# Fitting a helical minibinder to a bacterial phasin

This site on a bacterial phasin protein poses a mixed chemical problem. Its helices display aliphatic and aromatic side chains among charged ones, so a binder has to cover greasy surface while leaving polar groups with partners or access to water.

Target sequence: MNPAQPKSATDSHSTRQLSNALTQVDHLVQQGCAEISSIAQLALAWLETPKGHRHMDVVARALQSIRDSAETLADYAGTEAQAMGCGFEDAAEMRRAEAAEAAAKAMAHLLECRTHEPVRPQD

Starting 64-residue minibinder: MTLEERMNAELAKFVEASKKEVEEKIAEVKENPGKYSDRYNKAYLKIKYKQLDIAEEILEELAQ

Computed backbone of the complex, before any changes:
Amino acid sequence: MNPAQPKSATDSHSTRQLSNALTQVDHLVQQGCAEISSIAQLALAWLETPKGHRHMDVVARALQSIRDSAETLADYAGTEAQAMGCGFEDAAEMRRAEAAEAAAKAMAHLLECRTHEPVRPQD
Amino acid sequence: MTLEERMNAELAKFVEASKKEVEEKIAEVKENPGKYSDRYNKAYLKIKYKQLDIAEEILEELAQ
Repeated sequence: MNPAQPKSATDSHSTRQLSNALTQVDHLVQQGCAEISSIAQLALAWLETPKGHRHMDVVARALQSIRDSAETLADYAGTEAQAMGCGFEDAAEMRRAEAAEAAAKAMAHLLECRTHEPVRPQD
Repeated sequence: MTLEERMNAELAKFVEASKKEVEEKIAEVKENPGKYSDRYNKAYLKIKYKQLDIAEEILEELAQ
């Protein structure tokens, strides 16, 4: 019946499941971008008032909310795509993340062995 | 009424309408708990609550 769950998301997903996931991503992204625009509109309207000039904290919070909402959209869409086996990977971002991880590991090794014997690892 | 007072009143009306619309959207999600996945609803509500927080903050500042 279901002797082993396929590890590939594509192998375990019907056309209906893929269509539903894509529809939900499309709907959430459309709604999320509309909300980001609305938050920006609220901040811009606030800045048109004299009170807005004295209370810039609202603008800062609006910008933080826009950033957080954009990250939520990206996380949701990436998670759904990955679950369906269709995830996008930015090769340059992956290389930067791998380089940062390698640097962190090299630093940790250096701190552990810093008086001698960095013989095989290259910093 | 000064221009500043008129601008503040118009902003308050705009923000109140935006807040009401967001609250209606939040309620719609909560009243339809099987329509979308849990992951969708969590992300959607997180975004909507951010917008609601900003609207409420502006209304609080206008009331001072």

The binder's second helix makes most of the starting contacts, with help from its first. All structures and binding effects here come from computation, not measurement.

## 1. Leu11→Met + Lys46→Ala

Binder Leu11, in the first helix, rests on target Ala45 and Trp46, while Lys46, in the second, grazes target Thr72. The variant is predicted to leave the binder about as able to bind, and is not kept. Met11 shifts to target Leu42, apparently trading one hydrophobic contact for another.

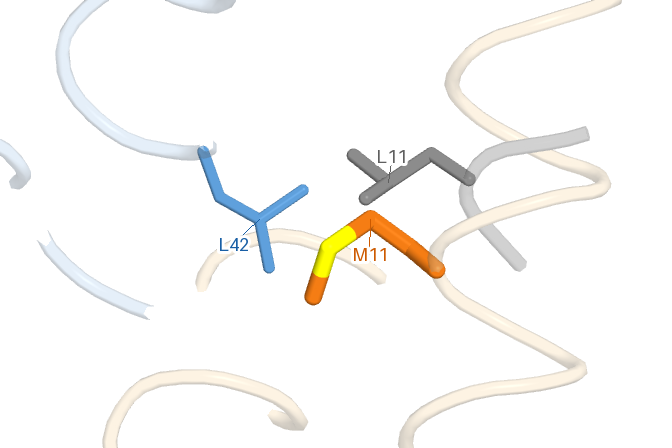
Leu11→Met beside target Leu42, with the old binder overlaid on the new pose, the old side chain gray, the new one orange and the target blue. Here and below, any dashes link polar atoms that lie close in one sampled model; the text follows the consensus of the predictions, so the two can differ.

## 2. Ala43→Trp + Lys50→Gln

In the binder's second helix, Ala43 touches target Tyr76, and Lys50 meets target Ser65 and salt-bridges to Asp68. The variant is classed as strongly affinity-reducing in the prediction. No reliable pose emerges. Crowding by tryptophan and loss of the charge pair are both plausible causes.

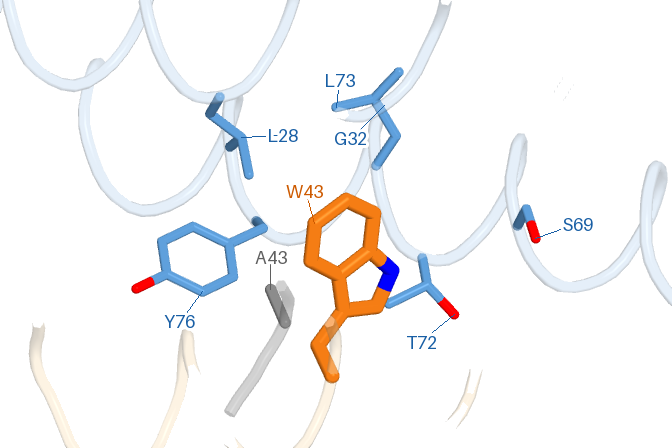
Ala43→Trp with target Leu28, Gly32, Ser69, Thr72, Leu73 and Tyr76.

## 3. Tyr40→Ile + Glu57→Asp

Binder Tyr40 lies against target Gln24, Leu28 and Tyr76 and hydrogen-bonds to His27. Binder Glu57 touches target Val58 and pairs with Arg61. The modelled complex holds less tightly than the best design so far. Its pose is uncertain, but the shorter side chains may fail to reach their partners.

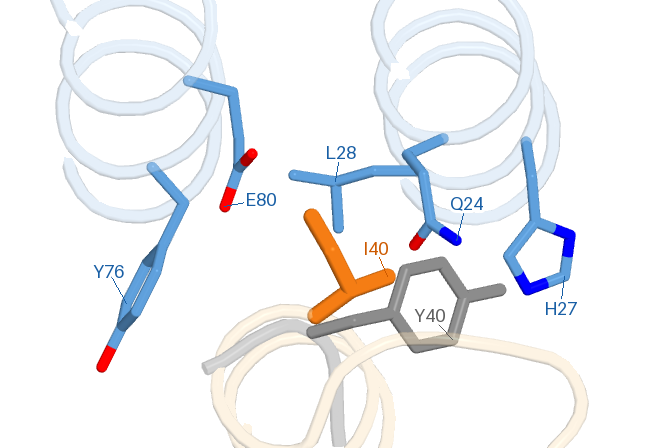
Tyr40→Ile with target Gln24, His27, Leu28, Tyr76 and Glu80.

## 4. Ile58→Gln

Binder Ile58 sits among target Leu42, Trp46 and Val58. Predicted engagement wanes. Gln58 retains only Val58, probably because a polar amide suits this hydrophobic patch poorly.

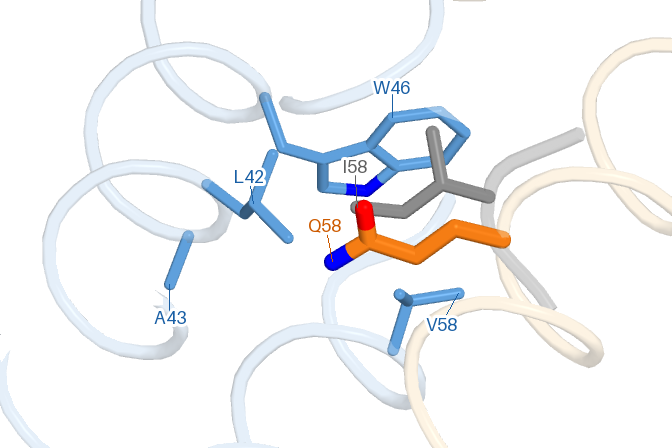
Ile58→Gln with target Leu42, Ala43, Trp46 and Val58.

## 5. Tyr40→Phe + Glu61→Ala

Binder Tyr40 hydrogen-bonds to target His27, and binder Glu61 touches target Trp46 and makes a backbone hydrogen bond with Lys51. Computed stability is essentially unchanged, and the starting design stays. Phe40 preserves the ring packing and Ala61 keeps its predecessor's contacts, suggesting that neither the hydroxyl nor the carboxylate is essential.

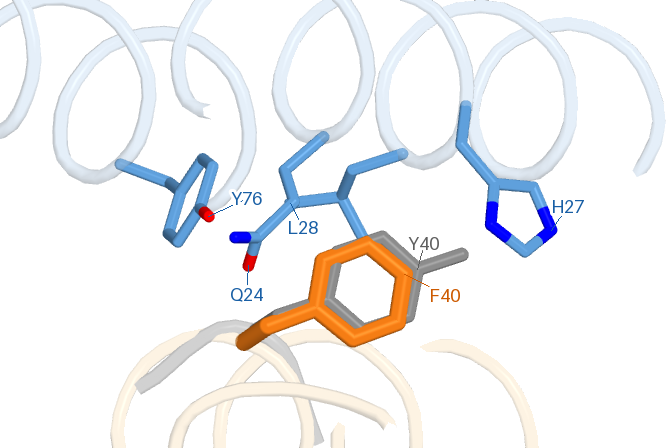
Tyr40→Phe with target Gln24, His27, Leu28 and Tyr76.

## 6. Glu4→Phe + Arg39→Asn

Binder Glu4 touches target Pro50, while binder Arg39 lies along target Tyr76 and Thr79 and pairs with Glu80. Bearing these substitutions, the binder is expected to bind less strongly. Phe4 finds no stable partner, and Asn39 retains only Tyr76. Either loss could be responsible.

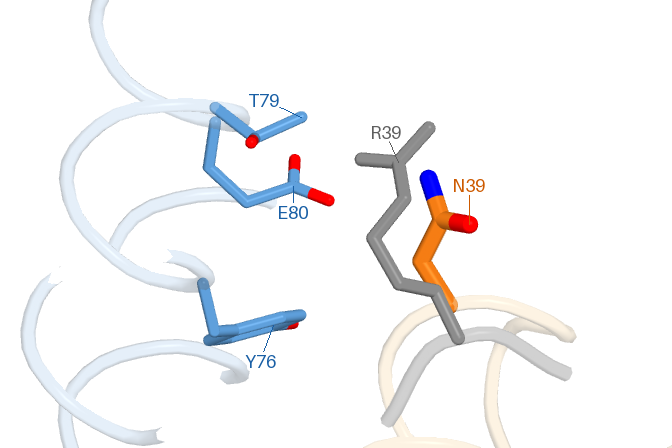
Arg39→Asn with target Tyr76, Thr79 and Glu80.

## 7. Ile54→Thr

Binder Ile54 contacts target Leu42, Arg61 and Ala62. The variant is predicted to bind about equally well and is set aside. Thr54 meets target Ile39, Ala62 and Ser65, so a smaller branched residue seems able to find compensating contacts.

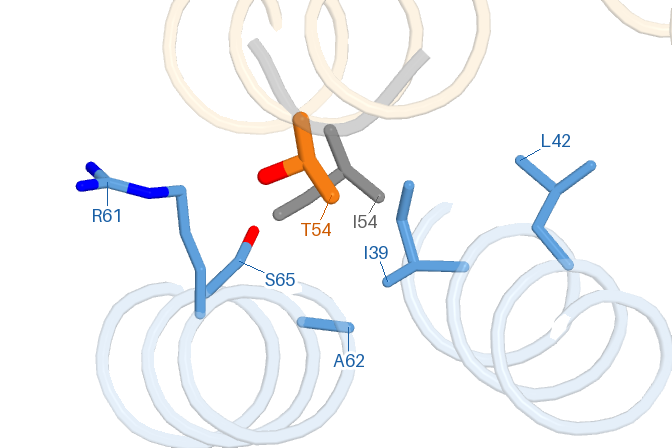
Ile54→Thr with target Ile39, Leu42, Arg61, Ala62 and Ser65.

## 8. Lys46→Ser + Ile47→Ser

Binder Lys46 only brushes target Thr72, whereas binder Ile47 nestles among target Gly32, Glu35, Ser69, Thr72 and Leu73. The computed classification is affinity-reducing. No dependable pose results. Serine may leave the isoleucine's pocket unfilled, though the substitutions are not tested separately.

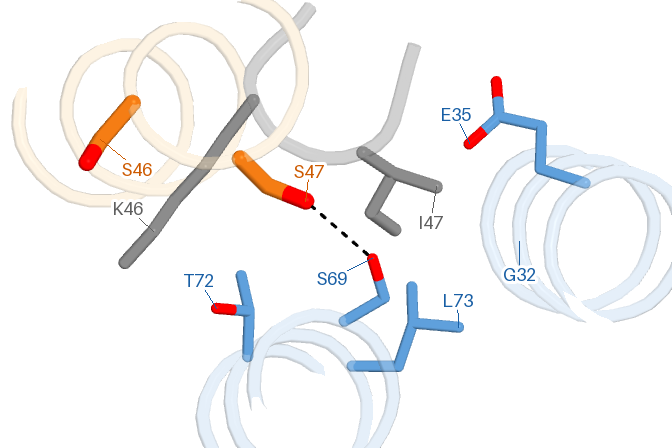
Lys46→Ser + Ile47→Ser with target Gly32, Glu35, Ser69, Thr72 and Leu73.

## 9. Phe14→Gly + Ser37→Phe

Binder Phe14 leans on target Leu42, and Ser37, in the binder's loop, hydrogen-bonds to target Gln24. The complex is predicted to be far less tight than the best design so far. Without a trustworthy pose the cause is speculative: glycine may loosen the first helix, or phenylalanine may crowd the loop.

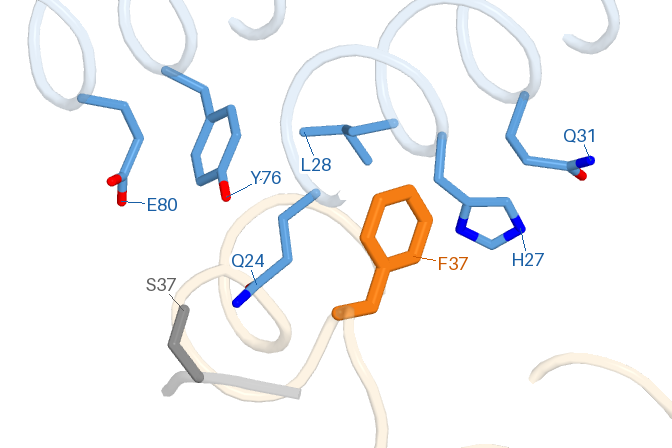
Ser37→Phe, overlaid on the earlier design's pose, with target Gln24, His27, Leu28, Gln31, Tyr76 and Glu80.

## 10. Gln51→His

Binder Gln51, midway along the second helix, hydrogen-bonds to target Glu35 and touches Ile39. Modelled engagement intensifies greatly, and His51 is carried forward. It hydrogen-bonds to target Glu35 and Ser38 and lies against both and Ile39. The rigid ring probably suits this partly polar spot by combining hydrogen bonding with packing, although first-helix contacts also rearrange.

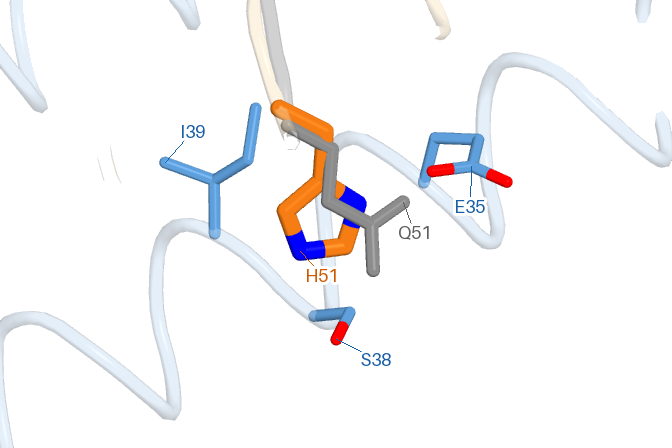
Gln51→His with target Glu35, Ser38 and Ile39.

## 11. Glu4→Lys

Binder Glu4 now touches target Thr49, Pro50 and Lys51 and hydrogen-bonds to that lysine's backbone. The substitution greatly destabilizes the computed complex. Lys4 makes no lasting contact, and binder Leu62 loses its backbone bond with target Lys51. Repulsion from target Lys51 and Arg54 is a likely reason.

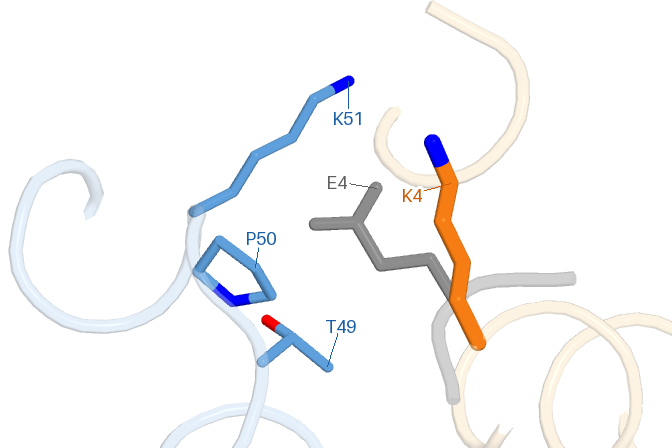
Glu4→Lys with target Thr49, Pro50 and Lys51.

## 12. Ala43→Trp + Ile47→Gln

Binder Ala43 skims target Leu28, Thr72 and Tyr76, and binder Ile47 fills its pocket by target Gly32 and Leu73. With both replaced, the binder is predicted to bind much less strongly. Trp43 hydrogen-bonds to target Asp68, and Gln47 to target Ser65, Asp68 and Ser69. These bonds apparently cannot repay the lost pocket packing and the contacts lost at binder Glu4.

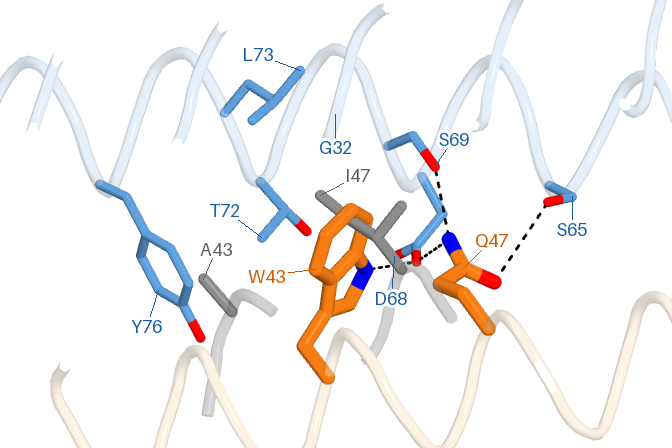
Ala43→Trp + Ile47→Gln with target Gly32, Ser65, Asp68, Ser69, Thr72, Leu73 and Tyr76.

## 13. Tyr44→Met + Ile58→Tyr

Binder Tyr44 touches target Leu28, and binder Ile58 covers target Leu42, Trp46 and Val58. The variant is expected to leave the binder less able to bind. Yet Met44 adds target Gln31, and Tyr58 adds target Ala43, Ala62 and a bond to the Val58 backbone. These local gains do not explain the result, though contacts lost at binder Leu3 and Glu4 may contribute.

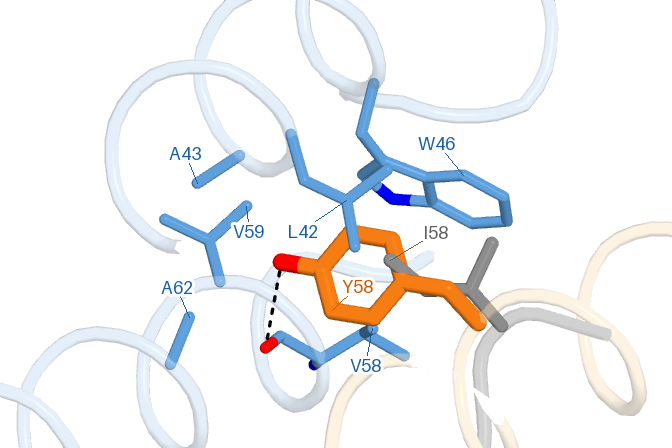
Ile58→Tyr with target Leu42, Ala43, Trp46, Val58, Val59 and Ala62.

## 14. Leu3→Glu + Tyr36→Arg

Binder Leu3 contacts target Glu48 and Thr49, and Tyr36, in the binder's loop, rests on target Gln24. The prediction classes the pair as affinity-enhancing, and both are kept. Glu3 has no stable partner, but Arg36 hydrogen-bonds to target Gln24 and His27, and binder Glu4 gains a salt bridge with target Arg54. These polar links may explain the gain, but neither substitution can be credited alone.

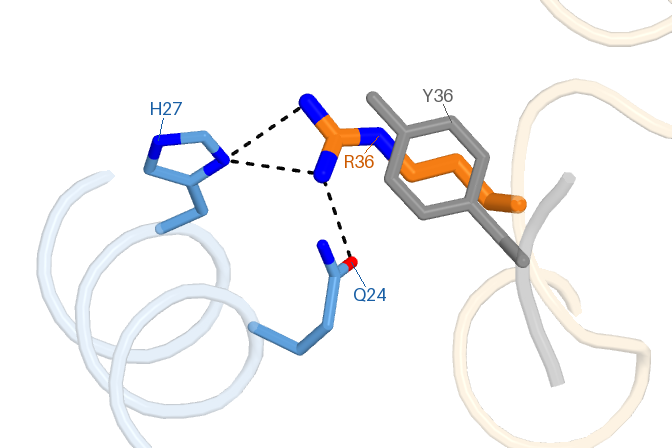
Tyr36→Arg with target Gln24 and His27.

## 15. Arg36→Asn + Ile58→Met

Binder Arg36 bonds to target Gln24 and His27, and binder Ile58 occupies the patch around target Trp46. The modelled complex is less tight than the best design so far. Asn36 scarcely reaches Gln24, while Met58 keeps the patch and adds target Ala43. Lost hydrogen bonds or methionine's flexibility could be the cost.

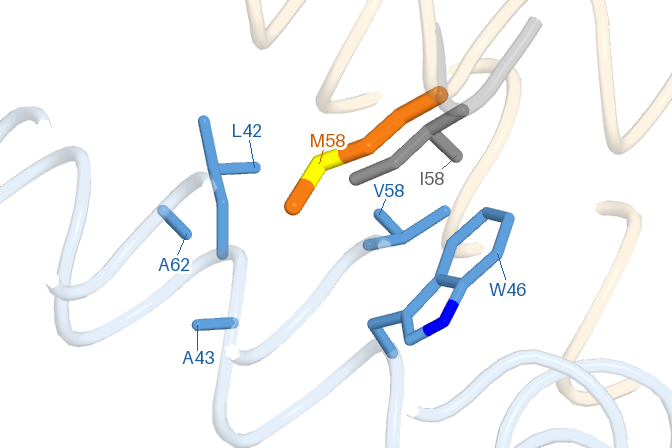
Ile58→Met with target Leu42, Ala43, Trp46, Val58 and Ala62.

## 16. Phe14→Ser + Arg36→Gln

Binder Phe14 now covers target Gln41, Leu42 and Ala45, and binder Arg36 holds target Gln24 and His27. Computed engagement wanes. Ser14 loses steady contact, Gln36 only grazes Gln24, and binder Glu4 loses its salt bridge. Both replacements may simply be too short.

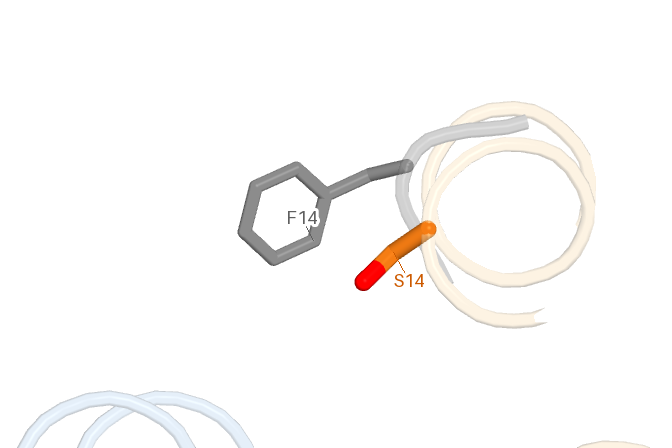
Phe14→Ser, with the old binder overlaid on the new pose and no target residue near enough to draw.

## 17. Lys48→Leu + Glu61→Ile

Binder Lys48 salt-bridges to target Glu35, and binder Glu61 meets target Trp46 and Lys51. The pair is predicted to stabilize the complex and is kept. Leu48 lies against target Glu35, which now pairs with binder Lys25. Ile61 retains the backbone bond and packs against target Trp46, Lys51 and His55. Broader nonpolar contact, with the salt bridge replaced, plausibly explains the joint gain.

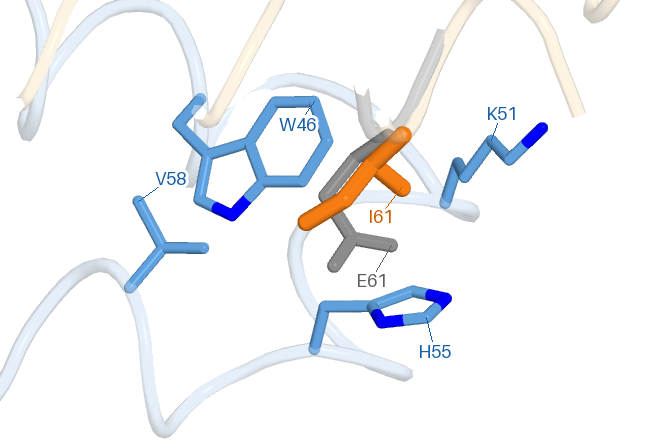
Glu61→Ile with target Trp46, Lys51, His55 and Val58.

## The resulting design and the target's preferences

The best design overall carries Leu3→Glu + Tyr36→Arg + Lys48→Leu + Gln51→His + Glu61→Ile. It is predicted to bind far better than the start, with a confidently modelled interface.

Final sequence: MTEEERMNAELAKFVEASKKEVEEKIAEVKENPGKRSDRYNKAYLKILYKHLDIAEEILEILAQ

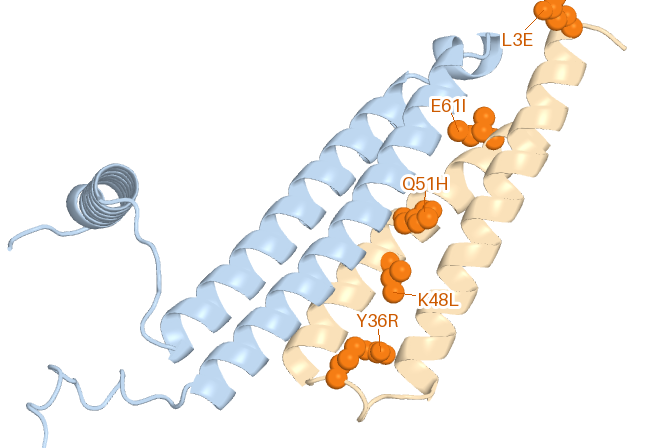
The final complex, with the target pale blue, the binder pale orange and the substituted side chains as orange spheres.

The predictions favor a second helix with hydrophobic anchors around a polar centre. Binder Ile47 fills the pocket by target Gly32 and Leu73, and binder Ile58 covers target Leu42, Trp46 and Val58. Between them, binder His51, the only substitution to help on its own, bonds to target Glu35. Aliphatic residues at binder positions 48 and 61 are favored as a pair.

Around this core, the favored binders keep aromatic rings at positions 14 and 40, a small residue at 43, and complementary charges: Glu4, Arg39, Lys50 and Glu57 face target Arg54, Glu80, Asp68 and Arg61, respectively. Binder Arg36 is favored together with Glu3, although its contacts do not persist in the final model. Most of these preferences rest on paired substitutions and remain tentative.

In the binder, the predictions disfavor lysine at position 4 and glutamine at 58, along with variants that put tryptophan at 43, a polar residue at 47, or tyrosine or methionine at 58. Extra contacts alone do not ensure tighter predicted binding, particularly when established ones are lost elsewhere.